# Fitting an antibody to a DUF6916 protein

An aspartate sits on a strand of the DUF6916 domain-containing protein from Stakelama pacifica, offering its negative charge to an antibody Fv. The structures and binding outcomes described here all come from computation, not measurement.

Target sequence: MPEVQDYARAADQVFDVLLGDSSIAMTLVEIDKLSPHPGAMREAFSLIFRSESQLVLPQRTYSMRNRSIENAEPVGVFLVPIGRDAKGVRYQAVFN

Starting antibody: VH: QVQLQQSGPGLVKPSQTLSLTCAISGDSITSGLFSLNWIRQSPSRGLEWLGRIVIFDDVFNDYALSVKSRITINPDTSKNQFSLQLNSVTPEDTAVYYCARTEKGTPAYFAIWGQGTLVTVSS VL: DIQMTQSPSSLSASVGDRVTITCRASQTILSFLAWYQQKPGKAPKLLIYAASSLESGVPSRFSGSGSGTDFTLTISSLQPEDFATYYCQQYLGPPTFGQGTKVEIK

Co-folded model of the target and the binder:
Amino acid sequence: MPEVQDYARAADQVFDVLLGDSSIAMTLVEIDKLSPHPGAMREAFSLIFRSESQLVLPQRTYSMRNRSIENAEPVGVFLVPIGRDAKGVRYQAVFN
Amino acid sequence: QVQLQQSGPGLVKPSQTLSLTCAISGDSITSGLFSLNWIRQSPSRGLEWLGRIVIFDDVFNDYALSVKSRITINPDTSKNQFSLQLNSVTPEDTAVYYCARTEKGTPAYFAIWGQGTLVTVSS
Amino acid sequence: DIQMTQSPSSLSASVGDRVTITCRASQTILSFLAWYQQKPGKAPKLLIYAASSLESGVPSRFSGSGSGTDFTLTISSLQPEDFATYYCQQYLGPPTFGQGTKVEIK
């Protein structure tokens, strides 16, 4: 189960979003700690990823792997597109 | 404007520790998600990334394999600085050393650089 | 590590010339490439990121192109202040730099 500190280590690093035989690269660009939910067993947080592609991926769970970690196991991450600009598309992932 | 100002000795004897400091003005080293980096440049190796730290409650490091056994990068948040220590230096470590910072919310390309410090390692 | 190879190592050109510099990665880096200009005694200065995006304050005569493994920096009309060494850098993995291309006037 990933902790916010695992993602903090990956600041400015690139992740692969696996799409069968292909992938899209995304950079971790923002981490926000969230207000604790009553009864939460862990600290909630939000991640913002940026893809430089203008292709907008639909909202769903994707297998993601940090390219900077050798032999990293892919982790399922629910990504929500939240905006598109000249630099690409931003996606949010929330961990409760 | 964010500026990086380097300091430290320019001459180090072999087997000693190279120690440099980078002071940041115009922004806090804890103000966002960015990395604080050391990069060196020599005629024989060109530009070479040495490592980085990220400060997010704790301090996380990531060092180049070529120097991983000898390098330490530490923050000093009270002085808004970060440092490089490179142990057991040899003449091959002679280079101009730069500190560099990424912009908030960008990948690892470097828009903000220190002025550079020539460090000569000789007996 | 991803190896970056620049060509040529040096070139001479006249003011007003179009100058092109190439950079090749040992494996695909998608568009995760930056270009820097360095003048003697100075730190590198970021010109281009994401292969083709111009950094703020950089003159429009500079442009970048390419993706995958082959990239090009172009100076459309060389100016006297463009006399410098140029470096590419990939940032898909741990940063690595090309060996540089020295541009000499004349």
């Amino acid at each position: 189960m990933p902790e916010v500190q695992d993602y903090a280590r990956a600041a400015d690093q690139v992740f692969d979003v696996l799409l069968g035989d292909s992938s899209i690269a995304m950079t971790l660009v923002e981490i926000d700690k969230l207000s604790p939910h009553p009864g939460a067993m862990r600290e909630a947080f939000s991640l913002i990823f940026r893809s430089e592609s203008q292709l907008v991926l639909p909202q769903r769970t994707y297998s993601m792997r940090n390219r900077s970690i050798e032999n990293a196991e892919p982790v399922g991450v629910f990504l929500v597109p939240i905006g598109r600009d000249a630099k690409g598309v931003r996606y949010q992932a929330v961990f409760n | 404007q964010v500026q990086l100002q380097q300091s430290g000795p320019g001459l180090v004897k072999p087997s000693q520790t190279l120690s440099l400091t980078c002071a940041i003005s115009g922004d806090s080293i804890t103000s966002g998600l960015f990395s604080l980096n050391w990069i060196r440049q020599s005629p024989s190796r060109g530009l070479e990334w040495l490592g980085r730290i990220v400060i997010f409650d704790d301090v996380f490091n990531d060092y180049a394999l070529s120097v991983k056994s000898r390098i330490t990068i530490n923050p000093d948040t009270s002085k808004n600085q970060f440092s490089l220590q490179l142990n057991s230096v040899t003449p091959e470590d002679t280079a101009v050393y730069y500190c560099a910072r990424t912009e908030k919310g960008t990948p690892a390309y470097f828009a903000i650089w220190g002025q550079g410090t020539l460090v000569t390692v000789s007996s | 590590d991803i190896q970056m190879t620049q060509s040529p190592s040096s070139l001479s050109a006249s003011v007003g010339d179009r100058v092109t510099i190439t950079c090749r990665a040992s494996q695909t880096i998608l568009s995760f490439l930056a270009w820097y200009q360095q003048k003697p005694g100075k730190a590198p200065k970021l010109l281009i990121y994401a292969a083709s995006s111009l950094e703020s304050g950089v003159p429009s005569r500079f442009s970048g192109s390419g993706s995958g493994t082959d990239f090009t920096l172009t100076i459309s009309s060389l100016q006297p202040e463009d006399f410098a060494t140029y470096y590419c850098q990939q940032y898909l993995g741990p940063p690595t730099f090309g060996q540089g291309t020295k541009v000499e006037i004349k």

Numbering runs sequentially along each chain. At the start, that aspartate, target Asp12, forms a salt bridge with heavy-chain Arg52 and a hydrogen bond with heavy-chain Ser35.

## Mutant 1

Once heavy-chain phenylalanine 56 to tyrosine and glycine 105 to glutamine are introduced, the antibody is predicted to bind far more loosely. Originally, Phe56 rests against target Val4, Ala8, Ile31 and Lys33, while Gly105 grazes target Val29. Both mutations add polarity beside hydrophobic residues, but the mutant cannot be placed reliably, so the cause is uncertain.

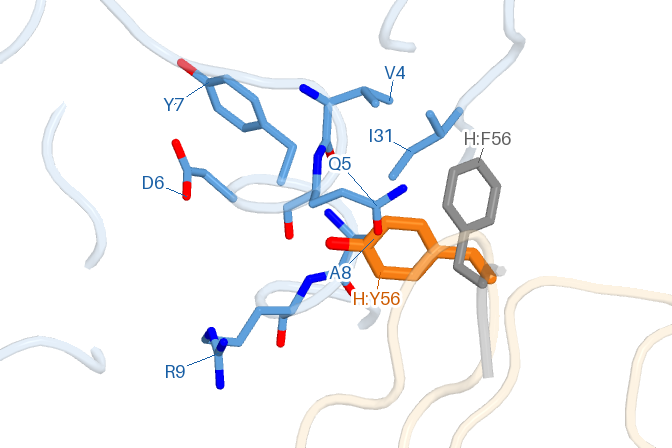
Heavy-chain phenylalanine 56 to tyrosine is overlaid on the earlier pose near target Val4, Ala8 and Ile31, with the old side chain gray, the new orange and the target blue. Throughout, dashed lines are the polar contacts of just the one model drawn; the description keeps to bonds found in a majority of the models.

## Mutant 2

If the starting heavy chain undergoes proline 107 to serine and alanine 108 to lysine, the complex is expected to form much less readily. Pro107 lies against target Thr27, and Ala108 just reaches target Asp12. Lysine near aspartate looks attractive, yet no dependable pose emerges. Losing proline's rigidity may unsettle the loop.

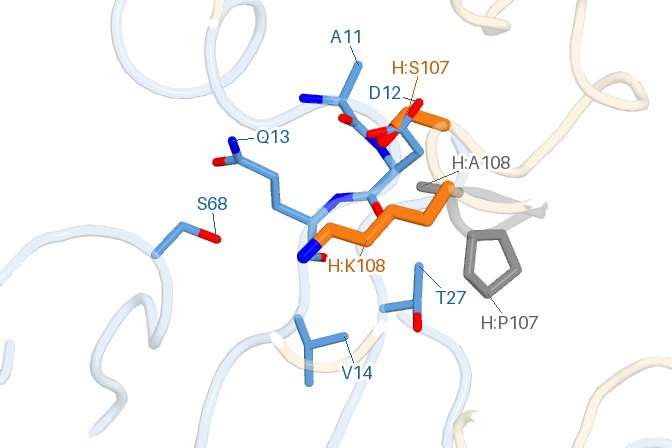
Heavy-chain proline 107 to serine and alanine 108 to lysine are overlaid on the earlier pose near target Asp12 and Thr27.

## Mutant 3

With heavy-chain phenylalanine 56 to proline and threonine 102 to valine, predicted affinity falls far below that of the starting design. Proline removes the aromatic ring covering target Val4, Ala8 and Ile31, and valine removes a hydroxyl from a residue that skims target Asp12. Without a trustworthy pose, the new contacts are unknown.

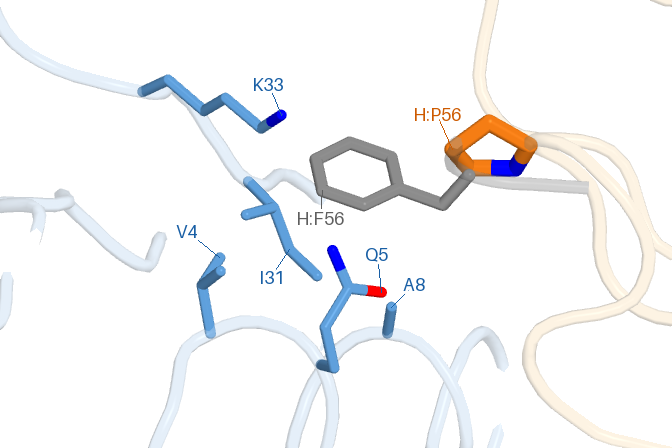
Heavy-chain phenylalanine 56 to proline is overlaid on the earlier pose near target Val4, Ala8 and Ile31.

## Mutant 4

The model says that heavy-chain leucine 33 to isoleucine and serine 35 to arginine greatly strengthen the interface. Ile33 keeps leucine's contacts with target Glu30 and Ile31 but leaves Ala11. Where serine offers a hydrogen bond, Arg35 lies against target Asp12, forms a salt bridge with it and hydrogen-bonds to the target Val29 backbone.

Arginine's reach and charge plausibly drive the gain, though neither mutation is tested alone. This becomes the best design so far, and both mutations carry forward.

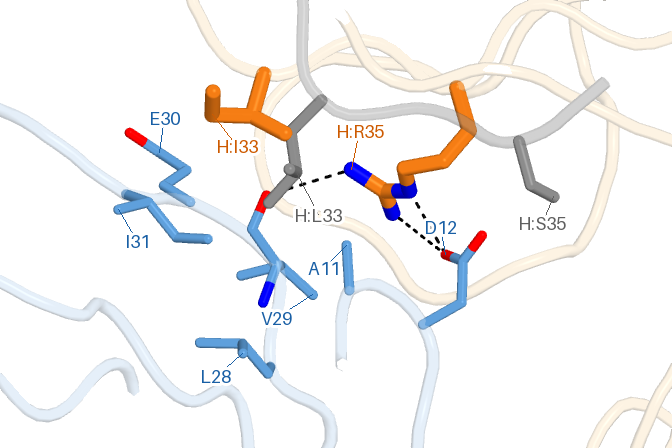
Heavy-chain leucine 33 to isoleucine and serine 35 to arginine appear with target Asp12, Val29, Glu30 and Ile31.

## Mutant 5

The mutant carrying heavy-chain valine 54 to leucine and phenylalanine 56 to methionine is predicted to associate far less readily than the best design so far. Position 54 trades a faint contact with target Ala11 for one with Ile31. Of the broad target patch beneath Phe56, Met56 retains only Ile31, and the antibody shifts. A flexible chain may substitute poorly for a flat ring.

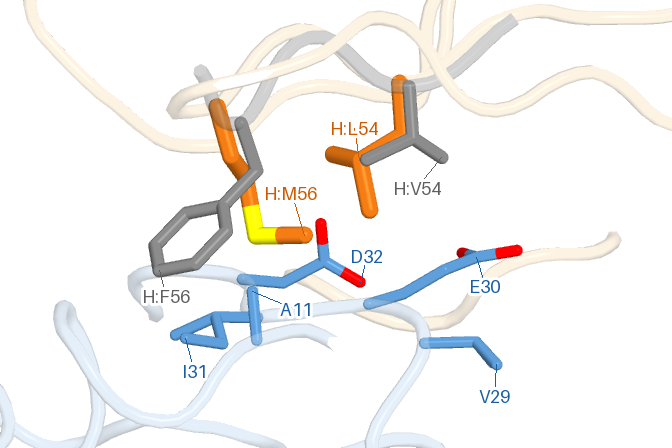
Heavy-chain valine 54 to leucine and phenylalanine 56 to methionine appear near target Ala11 and Ile31, with the old antibody overlaid on the new pose.

## Mutant 6

Once heavy-chain arginine 52 to leucine and light-chain alanine 50 to arginine are made, modelled binding becomes far looser. Leucine cannot reproduce Arg52's salt bridge to target Asp12 or its hydrogen bond to the target Ala11 backbone. Light-chain Ala50 already touches target Glu52, so arginine may lack room despite its complementary charge. No reliable pose confirms either explanation.

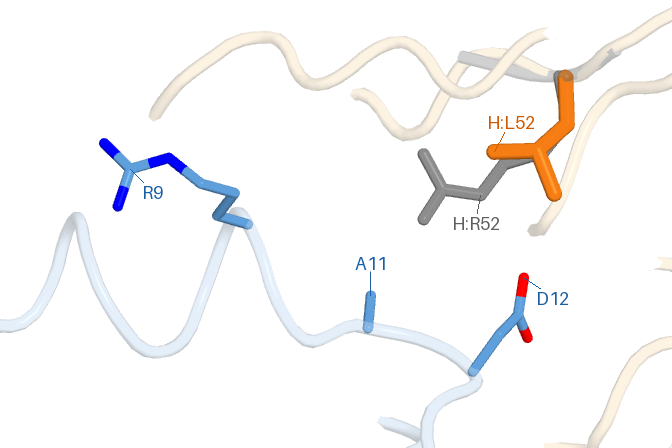
Heavy-chain arginine 52 to leucine is overlaid on the earlier pose near target Arg9, Ala11 and Asp12.

## Mutant 7

If the heavy chain takes arginine 35 to valine and threonine 106 to tryptophan, the complex is expected to form far less readily. Valine lacks the charge and reach with which Arg35 engages target Asp12 and Val29. Tryptophan adds bulk where Thr106 meets target Lys87. Either could matter, and the mutant's placement is unresolved.

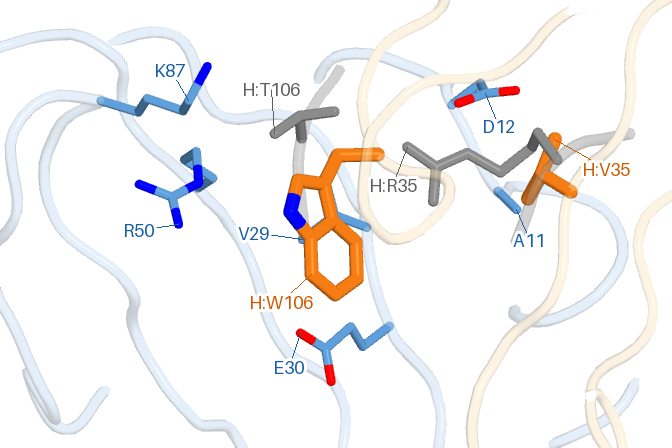
Heavy-chain arginine 35 to valine and threonine 106 to tryptophan are overlaid on the earlier pose near target Asp12, Val29 and Lys87.

## Mutant 8

With heavy-chain isoleucine 33 to serine and aspartate 58 to glutamate, predicted affinity roughly matches that of the best design so far. Ser33 gives up packing against target Ile31 but adds a hydrogen bond to Glu30, possibly an even trade. Either acid at position 58 only brushes target Gln5. Neither mutation is kept.

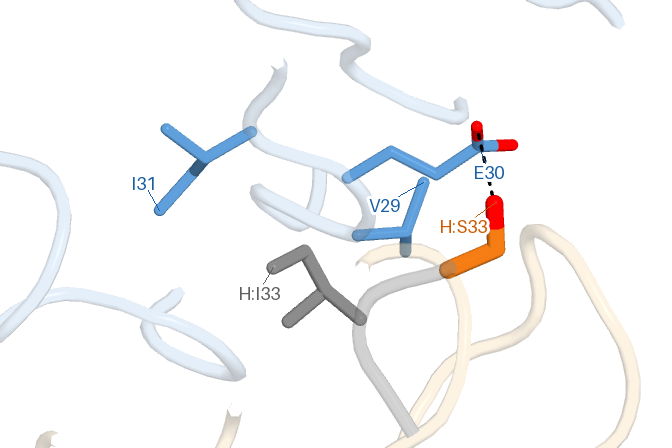
Heavy-chain isoleucine 33 to serine appears with target Val29, Glu30 and Ile31.

## Mutant 9

The model says that heavy-chain phenylalanine 56 to methionine and proline 107 to histidine severely weaken the interface. The mutations remove Phe56's broad aromatic surface and the compact proline that sits against target Thr27 and Glu52. Poorer shape matching is plausible, but there is no credible pose to inspect.

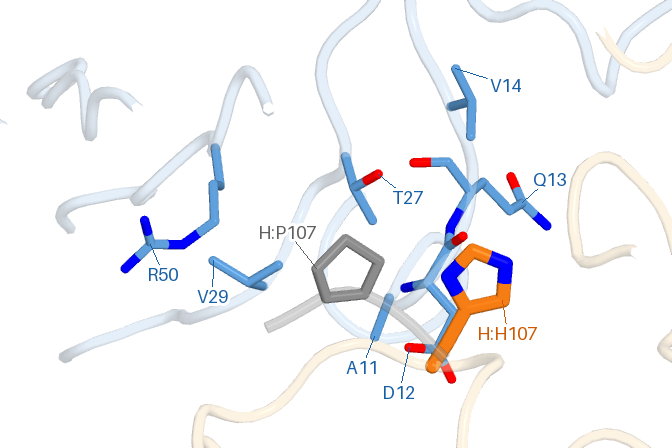
Heavy-chain proline 107 to histidine is overlaid on the earlier pose near target Asp12, Val14 and Thr27.

## Mutant 10

The mutant carrying heavy-chain phenylalanine 60 to tyrosine and threonine 102 to lysine is predicted to associate more readily than the best design so far. Tyr60 stays against target Ala8 and Arg9 but no longer packs against Gln5. Whereas Thr102 has no consistent contact, Lys102 forms salt bridges with target Asp12 and Glu30 and hydrogen-bonds to the Val29 backbone.

Heavy-chain Arg35 and the Gly105 backbone also engage target Glu30. Extra positive charge probably suits this acidic patch, although tyrosine's share cannot be separated. Both mutations carry forward.

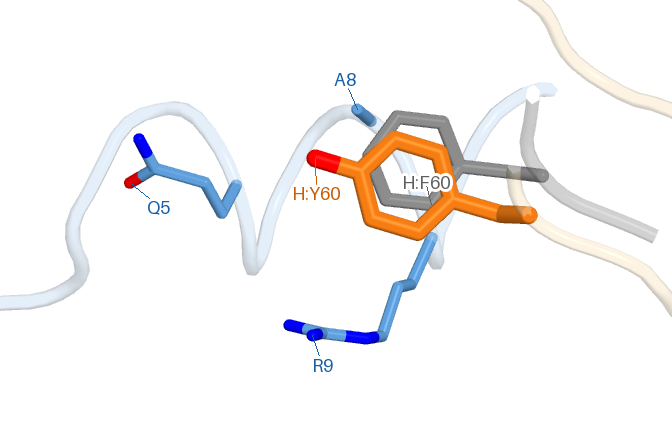
Heavy-chain phenylalanine 60 to tyrosine appears with target Gln5, Ala8 and Arg9.

## Mutant 11

Once heavy-chain glycine 105 to phenylalanine and threonine 106 to serine are introduced, the antibody is predicted to bind about as before. Phe105 settles against target Glu30, Ile48 and Arg90, and Ser106 turns a glancing contact with target Lys87 into a hydrogen bond. Losses may offset these gains: target Glu30 no longer bonds to heavy-chain Lys102 or the position 105 backbone. Neither mutation is kept.

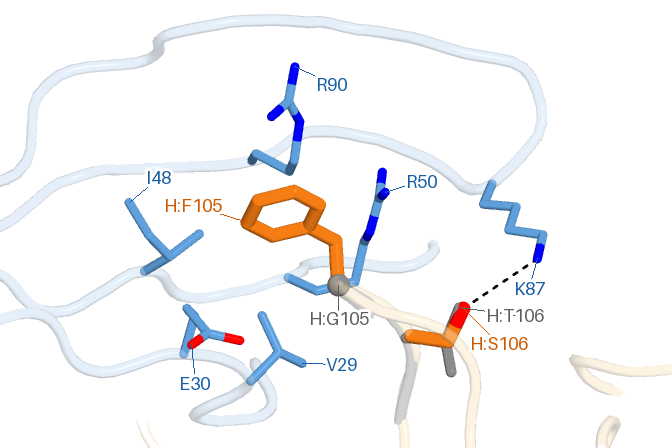
Heavy-chain glycine 105 to phenylalanine and threonine 106 to serine appear with target Glu30, Ile48, Lys87 and Arg90.

## Mutant 12

If the antibody undergoes heavy-chain tyrosine 60 to lysine and light-chain tyrosine 91 to phenylalanine, the complex is expected to form much less readily. Lys60 loses the packing against target Ala8 and Arg9, perhaps repelled by that arginine. Phe91, lacking a hydroxyl, loses the hydrogen bond to target Glu52. The antibody moves, breaking heavy-chain Arg35's salt bridge with target Asp12.

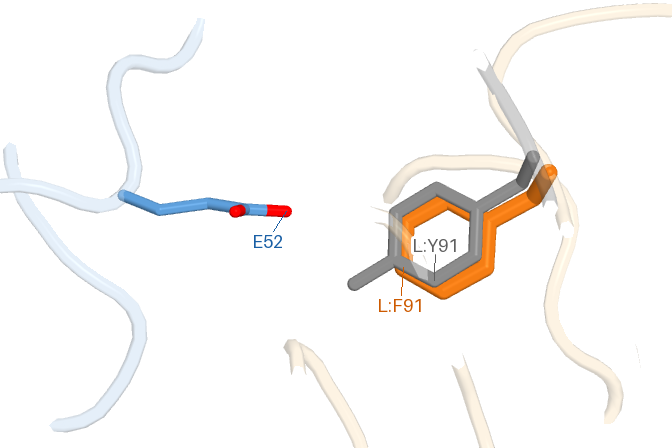
Light-chain tyrosine 91 to phenylalanine appears with target Glu52.

## Mutant 13

With heavy-chain isoleucine 33 to leucine and light-chain phenylalanine 32 to proline, predicted affinity drops below that of the best design so far. Leu33 regains target Ala11, but Pro32 abandons the ring's contacts with target Val14 and Ala25. Heavy-chain Lys102 also loses its bonds to target Val29 and Glu30, so the cost may arise on either chain.

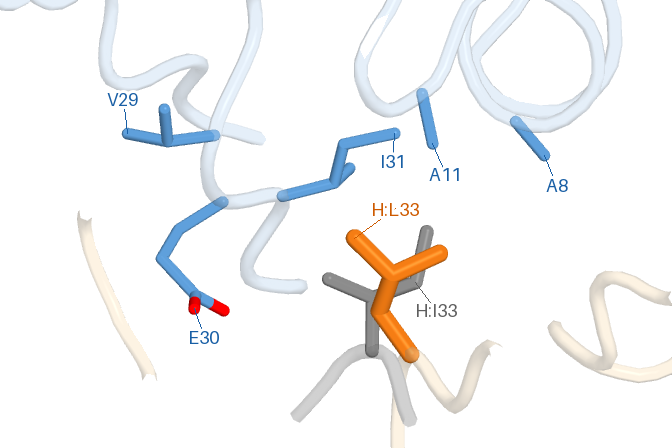
Heavy-chain isoleucine 33 to leucine appears with target Ala11, Glu30 and Ile31.

## Mutant 14

The model says that heavy-chain threonine 106 to serine and light-chain leucine 30 to isoleucine leave the interface about as strong. Target Lys87 gains a hydrogen bond with Ser106 but loses its salt bridge to light-chain Glu55, changes that may cancel. Ile30, like leucine, only skims target Ala25 and Arg67. Neither mutation is kept.

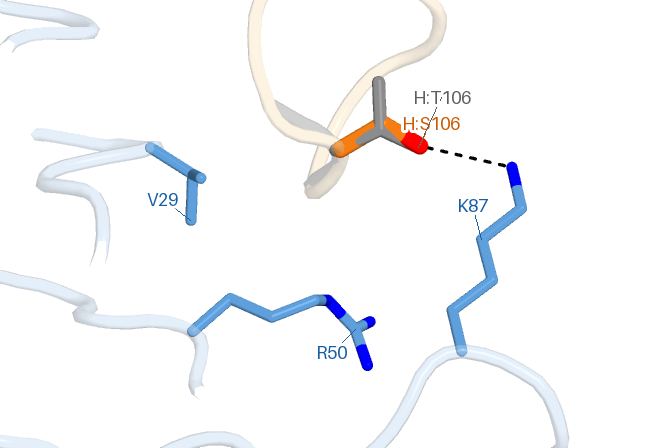
Heavy-chain threonine 106 to serine appears with target Val29, Arg50 and Lys87.

## Mutant 15

The mutant carrying heavy-chain arginine 52 to tyrosine and glycine 105 to leucine is predicted to associate far less readily than the best design so far. Tyr52 replaces none of arginine's bonds to target Asp12 or the Arg9 and Ala11 backbones. Leu105 leans on target Glu30, which loses its salt bridges to heavy-chain Arg35 and Lys102. The depleted charge network likely explains the decline.

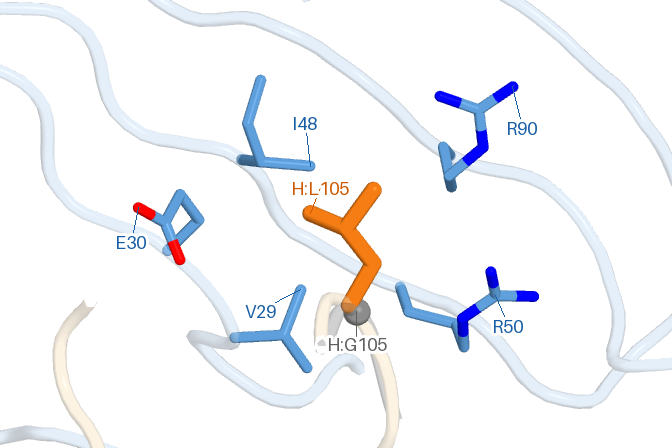
Heavy-chain glycine 105 to leucine appears with target Val29, Glu30 and Arg50.

## Mutant 16

Once heavy-chain phenylalanine 56 to tyrosine and lysine 102 to histidine are made, modelled binding becomes far looser. Tyr56 covers the same target residues as phenylalanine. His102, shorter than lysine and mostly neutral, still touches target Asp12 but loses the salt bridges and backbone hydrogen bond. This points toward position 102, although a penalty for tyrosine's hydroxyl remains possible.

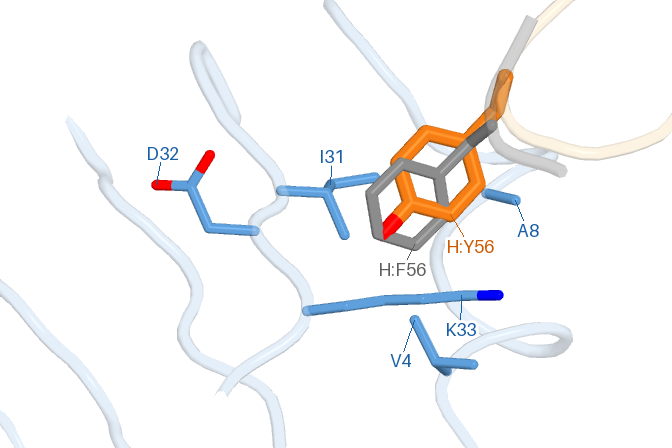
Heavy-chain phenylalanine 56 to tyrosine appears with target Val4, Ala8, Ile31 and Lys33.

## What this target wants

The best design overall is mutant 10, predicted to bind far better than the start, with a confidently modelled interface. Its new residues are heavy-chain Ile33, Arg35, Tyr60 and Lys102.

Final antibody: VH: QVQLQQSGPGLVKPSQTLSLTCAISGDSITSGIFRLNWIRQSPSRGLEWLGRIVIFDDVYNDYALSVKSRITINPDTSKNQFSLQLNSVTPEDTAVYYCARKEKGTPAYFAIWGQGTLVTVSS VL: DIQMTQSPSSLSASVGDRVTITCRASQTILSFLAWYQQKPGKAPKLLIYAASSLESGVPSRFSGSGSGTDFTLTISSLQPEDFATYYCQQYLGPPTFGQGTKVEIK

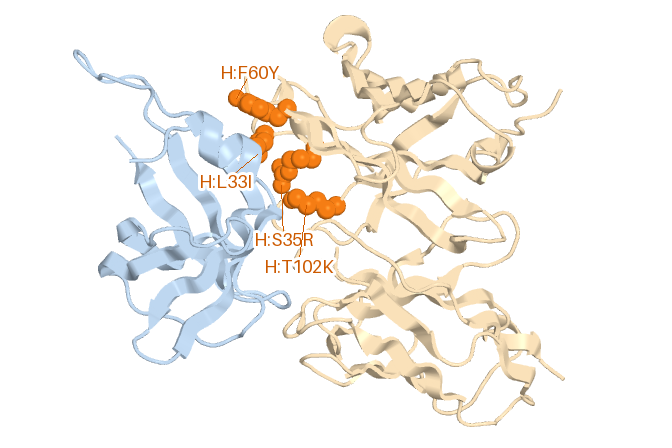
The final complex shows the target in pale blue and the antibody in pale orange, with side chains that differ from the start as orange spheres.

The predictions favor long, positively charged side chains at heavy-chain positions 35, 52 and 102, gathered around target Asp12, Glu30 and nearby backbone. Around them, they favor rings: heavy-chain Phe56 over target Val4, Ala8 and Ile31, an aromatic at heavy-chain position 60 against target Ala8 and Arg9, and heavy-chain Pro107 against target Thr27. Light-chain Phe32 covers target Val14 and Ala25, while light-chain Tyr91 hydrogen-bonds to target Glu52.

Heavy-chain positions 33, 58 and 106 and light-chain position 30 appear to tolerate modest changes. Because mutations come in pairs, each preference is an inference, but the predictions argue against removing the central positive charges or exchanging the surrounding aromatics for flexible chains or proline.